# Editing a nanobody against a Halomonas exonuclease domain-containing protein

Target, an exonuclease domain-containing protein from Halomonas (possibly a single domain of it): MDILAASDFPLITFIDIEASGLHQPNSYPIEVGWADTLGNSDGFLIRPLEDWAHWSPTAEAIHGIKRRELFDKGLPVDRAAELLNNMLGCEVVFCDGLDSDHFWLNRLYEAASVAPSFELADFHQLHKLLSKQHMLSLQRVLKDLAIPHRAKADAERYAKAVLASYSNYGAC

Starting nanobody, numbered sequentially like the target: QLQLVESGGGLVQAGGSLRLSCTASGSTQAMGWFRQGPGKEREFVAVIKVNNGSTYYVDSVKGRFTISRDNAKNTLYLQMNSLKSEDTAVYYCAAIEPGYINFDYWGKGTRVTVSS

Co-folded model of the target and the binder:
Amino acid sequence: MDILAASDFPLITFIDIEASGLHQPNSYPIEVGWADTLGNSDGFLIRPLEDWAHWSPTAEAIHGIKRRELFDKGLPVDRAAELLNNMLGCEVVFCDGLDSDHFWLNRLYEAASVAPSFELADFHQLHKLLSKQHMLSLQRVLKDLAIPHRAKADAERYAKAVLASYSNYGAC
Amino acid sequence: QLQLVESGGGLVQAGGSLRLSCTASGSTQAMGWFRQGPGKEREFVAVIKVNNGSTYYVDSVKGRFTISRDNAKNTLYLQMNSLKSEDTAVYYCAAIEPGYINFDYWGKGTRVTVSS
């Protein structure tokens, strides 16, 4: 059943990942964040493994995270993966870069020797869940929101846009 | 196939309370309550995530309704306090199956009537 037919309030979870750079296979995840349409969100830095040495200055200029900060404040890979599993459970979680986000999440989970509990879906698959009207409103709202380039805030941007698209119809 | 069975509806005076229950026959990722008043479209009331217990409510019920779940009994509750005539509706339990994104499973509903 489509969310439109059953509900004025979509339950959707978004995830975003920042990486050391775009180069595969050398890049690795440095920050993960998630947000849902219930108003929950979280995010954290990931401490690189010793052999995770790739670093793109171009990527750093965008996200603003220093590599040293990852070692100072990042969670070990095993804790990061298990925390995500505890938070996200068996949800289907949406991302706006499925191939890239899937690659970086796999790298995290392989390093942690833990299986992910949740599944990824591409952001564009939301058109199968939202009405044409809500999808158009969501896309319009997203064009007006700044892109923070940090994982938690980027995920929050998508969740806020979904909620805003429903506010145009007096959703309670 | 996942089945949801509601109970606890009835007639109550304005200002009164009721507790609705919903038992699920299998695993769920999220469960929620929806309602449909006379001549109205079905609307969201409250939701709870099974894995972390996070909740959310429509504004019109915040502070009056509490959604909760007993994991051992696989039972969802809706405690409804300070009931108003506009709360009169058929209340439906709904669930999202693990690994899915839609509320695809629904109970048959339980009627709540709030009299003046």
């Amino acid at each position: 059943m489509d969310i439109l037919a059953a509900s004025d309030f979509p339950l959707i979870t978004f995830i975003d990942i920042e990486a050391s750079g775009l180069h595969q296979p050398n890049s690795y995840p440095i920050e993960v964040g998630w947000a849902d349409t219930l108003g929950n969100s979280d995010g954290f830095l990931i401490r690189p493994l010793e052999d995770w040495a790739h670093w793109s200055p171009t990527a750093e200029a965008i996200h603003g995270i220093k590599r040293r900060e990852l070692f100072d404040k990042g969670l070990p890979v095993d804790r990061a993966a298990e925390l995500l599993n505890n938070m996200l459970g068996c949800e289907v979680v949406f991302c706006d870069g499925l191939d890239s986000d899937h690659f970086w999440l796999n790298r995290l989970y392989e390093a942690a020797s833990v299986a992910p509990s949740f599944e990824l879906a591409d952001f564009h698959q939301l058109h199968k869940l939202l009405s044409k009207q809500h999808m158009l409103s969501l896309q319009r709202v997203l064009k007006d929101l700044a892109i923070p380039h940090r994982a938690k805030a980027d995920a929050e941007r998508y969740a806020k846009a979904v909620l805003a698209s429903y506010s145009n119809y007096g959703a309670c | 196939q996942l089945q949801l069975v509601e109970s606890g509806g009835g007639l109550v005076q304005a200002g009164g309370s009721l507790r609705l229950s919903c038992t699920a026959s299998g695993s769920t990722q999220a469960m929620g309550w929806f309602r449909q008043g006379p001549g109205k479209e079905r609307e969201f009331v409250a939701v709870i995530k099974v894995n972390n217990g996070s909740t959310y409510y429509v504004d019109s019920v915040k502070g009056r309704f509490t959604i909760s779940r007993d994991n051992a009994k696989n039972t969802l509750y809706l405690q409804m306090n300070s009931l108003k005539s506009e709360d009169t509706a058929v209340y439906y339990c709904a669930a999202i199956e693990p690994g899915y994104i839609n509320f695809d499973y629904w109970g048959k509903g339980t009627r709540v009537t709030v009299s003046s």

All structures and binding changes here are a computational model's predictions, not measurements.

## 1. p.Tyr56Trp + p.Asn102Phe

Q: Binder Tyr56 rests against target Phe9 and Leu38, while Asn102 grazes target Leu129. After p.Tyr56Trp + p.Asn102Phe, how well does the nanobody bind?

A: Far better, by prediction, so this mutant becomes the baseline for further edits. Trp56 meets target Leu4 and Leu38, and Phe102 covers target Asp8, Phe9, Pro10 and Leu129. Burying more nonpolar surface probably helps, though neither edit can be credited alone.

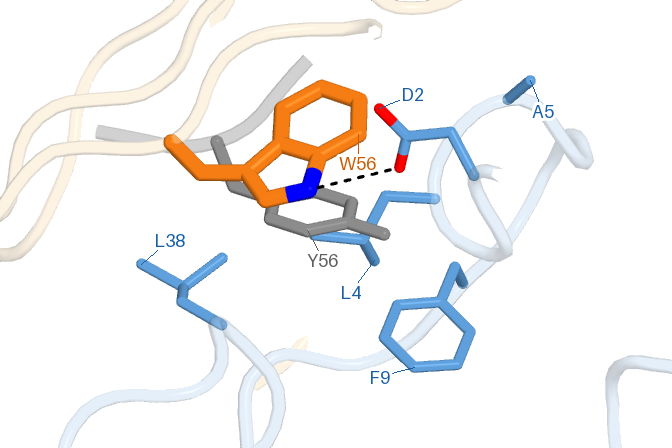
Binder edit p.Tyr56Trp, old side chain gray and new orange, with target Leu4, Phe9 and Leu38 in blue. In every panel, a dashed line is a polar contact in that particular model; the discussion ignores those that don't recur across predictions.

## 2. p.Asn51Val + p.Trp56Ala

Q: Binder Asn51 hydrogen-bonds to target Glu91 and the Met87 backbone; Trp56 touches target Leu4 and Leu38. Does p.Asn51Val + p.Trp56Ala compromise recognition?

A: Yes, predicted recognition suffers, and the baseline stays. Val51 touches target Leu88 and Gly89 without those hydrogen bonds, and Ala56 reaches only target Leu38. Either loss could be responsible.

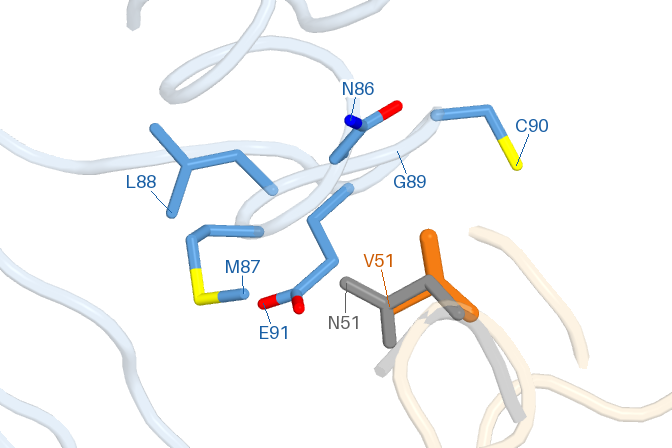
Edit p.Asn51Val beside target Met87, Gly89 and Glu91.

## 3. p.Asn51Arg + p.Ile96Trp

Q: Binder Asn51 bonds to target Met87 and Glu91, and Ile96 sits against target Leu11. How does p.Asn51Arg + p.Ile96Trp stack up against the baseline?

A: Behind it in predicted binding. Arg51 contacts target Asn86 and Gly89, while Trp96 touches target Leu11 and hydrogen-bonds to the Phe9 backbone. Losing Asn51's bonds, or accommodating the added bulk, may outweigh that gain.

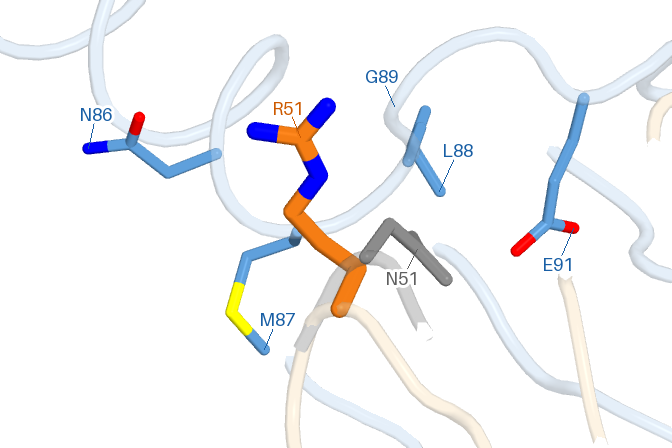
Edit p.Asn51Arg near target Asn86, Gly89 and Glu91.

## 4. p.Gln29Arg + p.Ala30Leu

Q: Binder Gln29 contacts target Glu91, and Ala30 just reaches target Leu11. If I introduce p.Gln29Arg + p.Ala30Leu, does binding go down?

A: Yes, predicted binding drops sharply, and the pair is discarded. The model cannot place this mutant reliably, so no contacts explain the result.

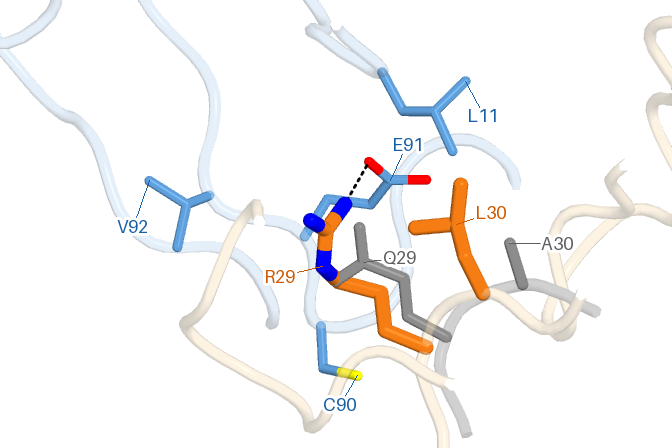
Edits p.Gln29Arg + p.Ala30Leu with target Leu11 and Glu91.

## 5. p.Asn52Gly + p.Phe102Asn

Q: Binder Asn52 hydrogen-bonds to the target's Met87 backbone, and Phe102 covers target Asp8 through Pro10 and Leu129. After p.Asn52Gly + p.Phe102Asn, how well does it bind?

A: Less well than the baseline, the model predicts. Gly52 makes a backbone bond with target Asn86, but Asn102 only skims target Pro10 and Leu129, and binder Asn51 loses hydrogen bonds. Both sites may contribute.

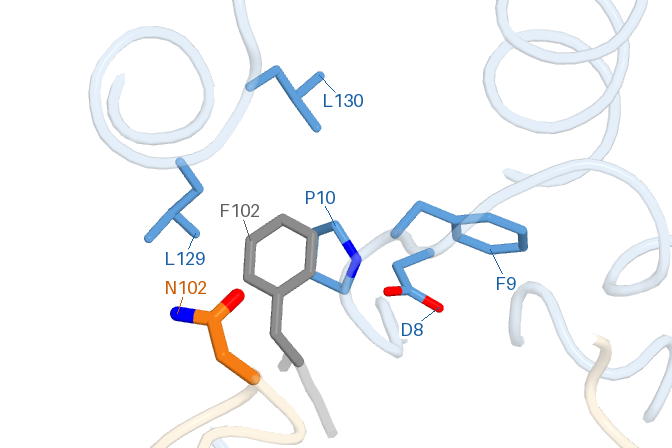
Edit p.Phe102Asn among target Phe9, Pro10 and Leu129.

## 6. p.Gly99Phe

Q: Binder Gly99 only brushes target Val92. Does p.Gly99Phe compromise recognition?

A: No, computed recognition improves, giving a new baseline. Phe99 lies against target Cys90, Glu91 and Glu119, and its backbone hydrogen-bonds to that of Cys90. The ring probably covers surface that glycine leaves bare.

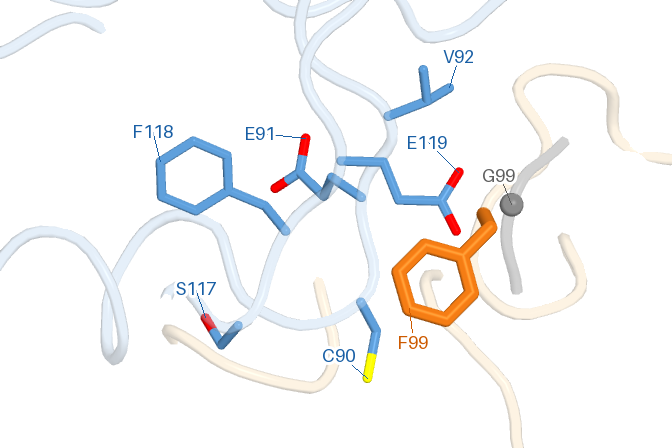
Edit p.Gly99Phe beside target Cys90, Glu91 and Glu119.

## 7. p.Trp56Phe + p.Phe103Met

Q: Binder Trp56 now touches target Ile3 and Leu38, while Phe103 grazes target Phe9. How does p.Trp56Phe + p.Phe103Met compare with the baseline?

A: It falls behind in modelled binding. Phe56 meets target Phe9 and Leu38, but Met103 finds no lasting partner. The nanobody shifts and its Ile101 loses a backbone bond to target Leu11, which may explain the decline.

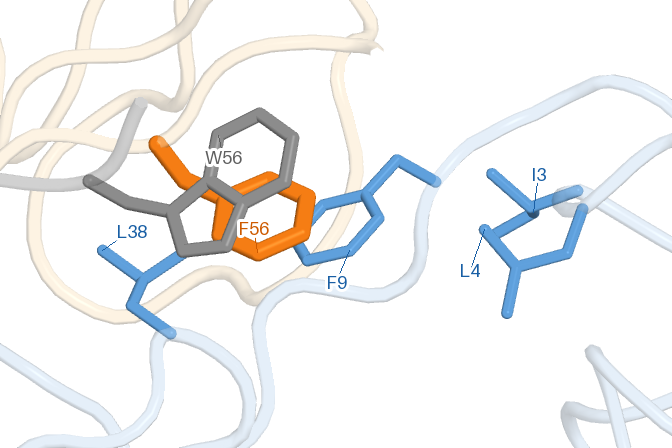
Edit p.Trp56Phe with target Ile3, Phe9 and Leu38.

## 8. p.Phe99Asp

Q: Binder Phe99 lies on target Cys90, Glu91 and Glu119. If I introduce p.Phe99Asp, does binding go down?

A: Yes, it is predicted to drop steeply, so Phe99 stays. Asp99 holds no stable contact, and the nanobody moves. Besides removing the ring, the edit brings negative charge toward the target's glutamates, which likely repel it.

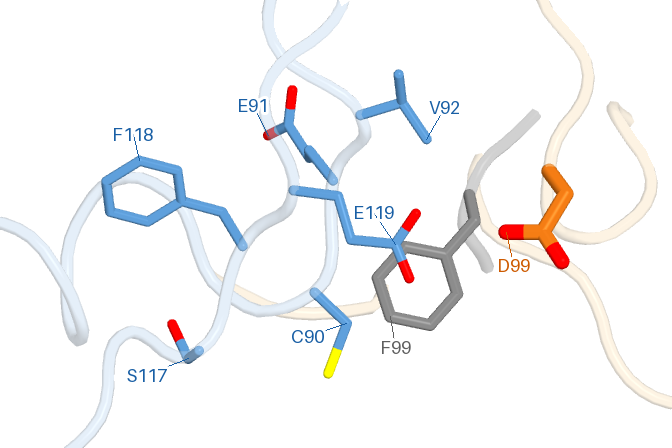
Edit p.Phe99Asp near target Glu91 and Glu119.

## 9. p.Lys49Leu

Q: Binder Lys49 forms salt bridges with target Asp36 and Glu91 and hydrogen-bonds to target Thr13. After p.Lys49Leu, how well does the nanobody bind?

A: Far less well, by prediction, so Lys49 stays. No dependable bound arrangement emerges. Leucine can neither pair with acids nor offer a side-chain hydrogen bond, suggesting that the lysine is an anchor.

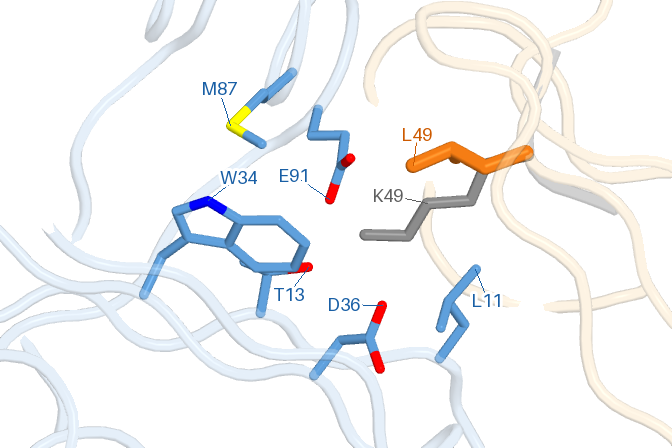
Edit p.Lys49Leu laid onto the earlier pose, with target Thr13, Asp36 and Glu91.

## 10. p.Asn52Ser

Q: Binder Asn52 touches target Met87 and hydrogen-bonds to its backbone. Does p.Asn52Ser compromise recognition?

A: No, predicted recognition improves, and this mutant becomes the baseline. Ser52 still touches target Met87 but lacks the hydrogen bond, so the contacts do not explain the gain.

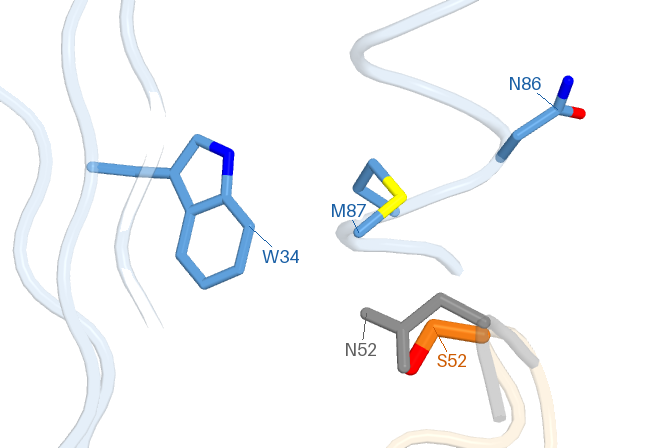
Edit p.Asn52Ser beside target Trp34, Asn86 and Met87.

## 11. p.Val47Ile

Q: Binder Val47 leans on target Leu38. How does p.Val47Ile stack up against the baseline?

A: Roughly level in computed binding, so valine remains. Ile47 meets the same leucine, and its extra carbon apparently adds little.

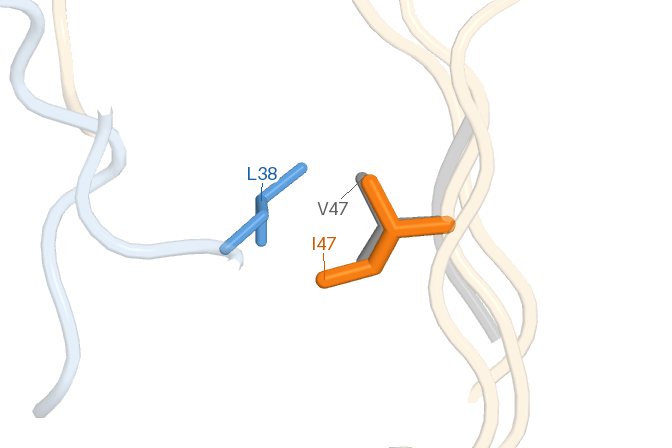
Edit p.Val47Ile next to target Leu38.

## 12. p.Asn51Ile

Q: Binder Asn51 now hydrogen-bonds to the target backbone at Asn85 and Asn86. If I introduce p.Asn51Ile, does binding go down?

A: No, it is expected to hold about steady, and the baseline is unchanged. Ile51 fits against target Asn86 and Gly89, so close packing may compensate for the missing bonds.

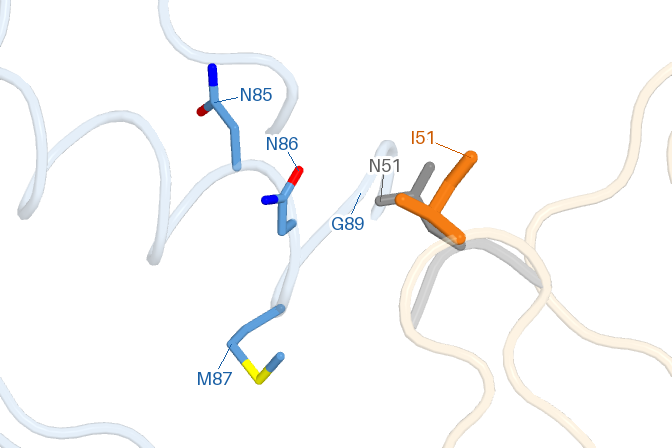
Edit p.Asn51Ile with target Asn85, Asn86 and Gly89.

## 13. p.Trp56Tyr + p.Tyr100Glu

Q: Binder Trp56 contacts target Leu38, and Tyr100 brushes target Val92. After p.Trp56Tyr + p.Tyr100Glu, how well does it bind?

A: Less well than the baseline, the model predicts. Tyr56 touches target Leu4 and Leu38, and Glu100 still only brushes target Val92. These contacts offer no clear cause, though the smaller ring or added negative charge might matter.

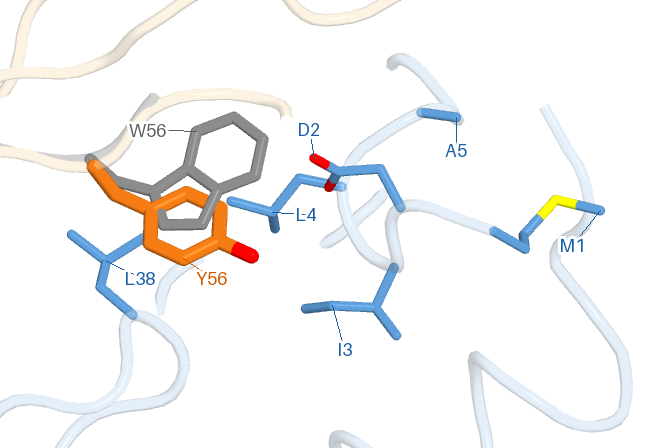
Edit p.Trp56Tyr near target Leu4 and Leu38.

## 14. p.Phe99Gly

Q: Binder Phe99 spans target Cys90, Glu91, Phe118 and Glu119. Does p.Phe99Gly compromise recognition?

A: Yes, modelled recognition weakens, so Phe99 is kept. Gly99 scarcely reaches target Cys90 and Val92, and the backbone bond disappears. The ring may both cover surface and steady this binder loop.

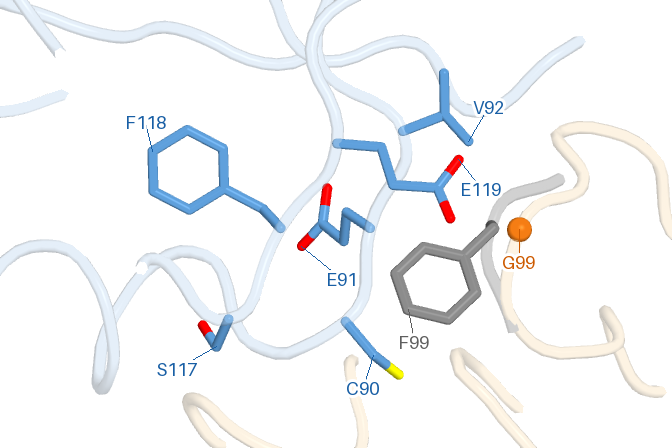
Edit p.Phe99Gly beside target Cys90, Val92 and Phe118.

## 15. p.Gln29Ser + p.Phe102Thr

Q: Binder Gln29 now touches target Cys90, and Phe102 rests on target Pro10 and Leu129. How does p.Gln29Ser + p.Phe102Thr compare with the baseline?

A: It trails in predicted binding. Ser29 keeps its neighbor, target Cys90, but Thr102 hardly reaches target Leu129. As in mutant 5, losing the ring is a plausible cause, though that edit is not isolated.

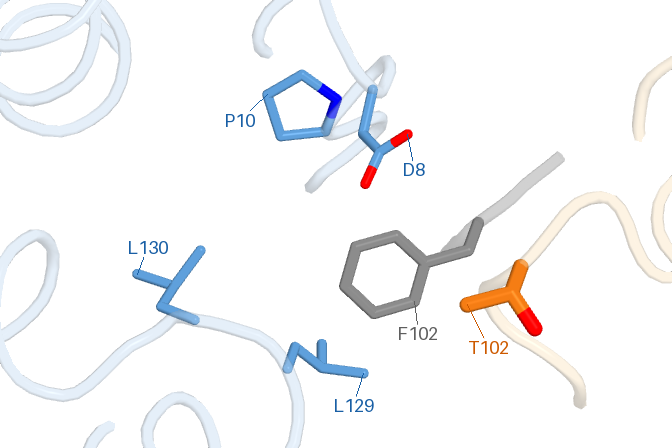
Edit p.Phe102Thr with target Pro10 and Leu129.

## 16. p.Gln29Arg + p.Ser54Leu

Q: Binder Gln29 contacts target Cys90, and Ser54 grazes target Asn40. If I introduce p.Gln29Arg + p.Ser54Leu, does binding go down?

A: No, predicted binding goes up, making this the baseline. Arg29 forms a salt bridge with target Glu91 and hydrogen-bonds to target Thr13 and the Leu11 backbone, while binder Lys49 releases Thr13. Leu54 settles against target Trp34 and Asn40. Either edit could supply the gain. Since arginine fits here, mutant 4's trouble may stem from binder Leu30 or the earlier background.

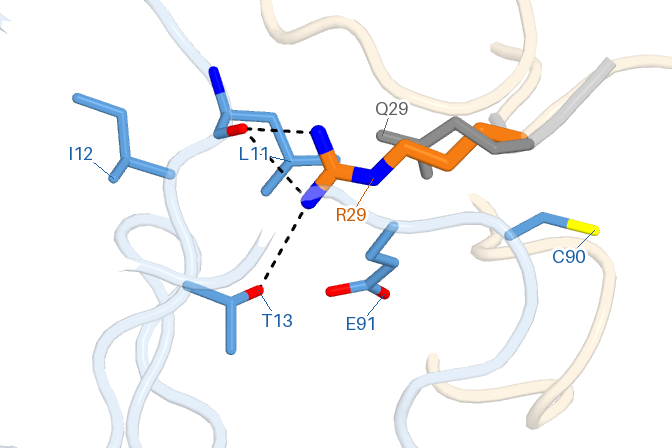
Edit p.Gln29Arg among target Leu11, Thr13 and Glu91.

## 17. p.Phe99Gly

Q: In this baseline, binder Phe99 still spans target Cys90, Glu91, Phe118 and Glu119. After p.Phe99Gly, how well does the nanobody bind?

A: Less well, by prediction, and the baseline stands. Gly99 makes no persistent target contact, so the newly added side chains do not appear to make the ring dispensable.

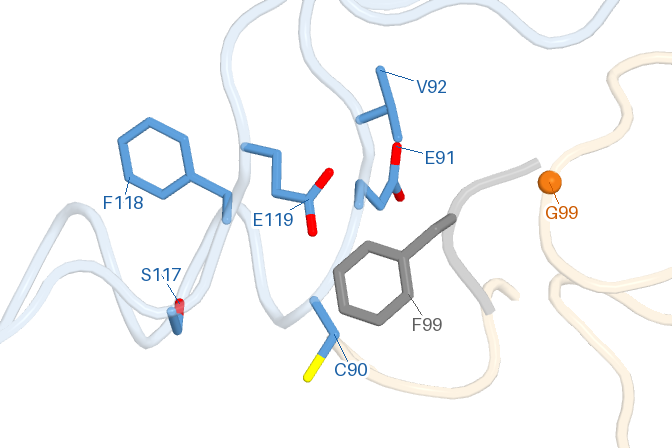
Edit p.Phe99Gly near target Cys90, Glu91 and Glu119.

## The final design

The best design is mutant 16, carrying p.Gln29Arg + p.Asn52Ser + p.Ser54Leu + p.Tyr56Trp + p.Gly99Phe + p.Asn102Phe. It is predicted to bind far better than the start, with a confidently modelled interface.

Final sequence: QLQLVESGGGLVQAGGSLRLSCTASGSTRAMGWFRQGPGKEREFVAVIKVNSGLTWYVDSVKGRFTISRDNAKNTLYLQMNSLKSEDTAVYYCAAIEPFYIFFDYWGKGTRVTVSS

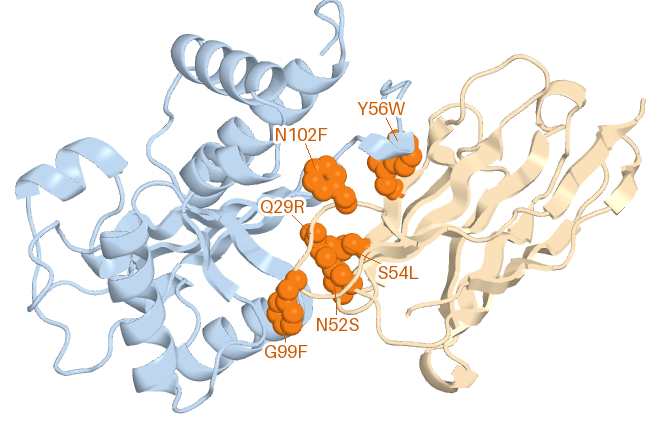
The final complex, target pale blue and binder pale orange, with side chains that differ from the start as orange spheres.

## What this target wants from a binder

The predictions favor positive charge facing target Asp36 and Glu91, with nonpolar contacts around it. Single edits give the clearest support to binder Lys49, which pairs with those acids, and Phe99, whose ring covers target Cys90, Glu91, Phe118 and Glu119. Serine is also favored over asparagine at binder position 52, for unclear reasons.

Paired edits suggest tryptophan at binder position 56 against target Leu38, phenylalanine at 102 against target Pro10 and Leu129, arginine at 29 toward target Glu91, and leucine at 54 against target Trp34. Binder Ile101, never edited, adds packing and a backbone bond at target Leu11. Binder positions 47 and 51 accept isoleucine without benefit.

The predictions most clearly disfavor replacing binder Lys49 with uncharged leucine, or Phe99 with acidic aspartate. They also discourage glycine at 99 and, less certainly, smaller side chains at 56 and 102.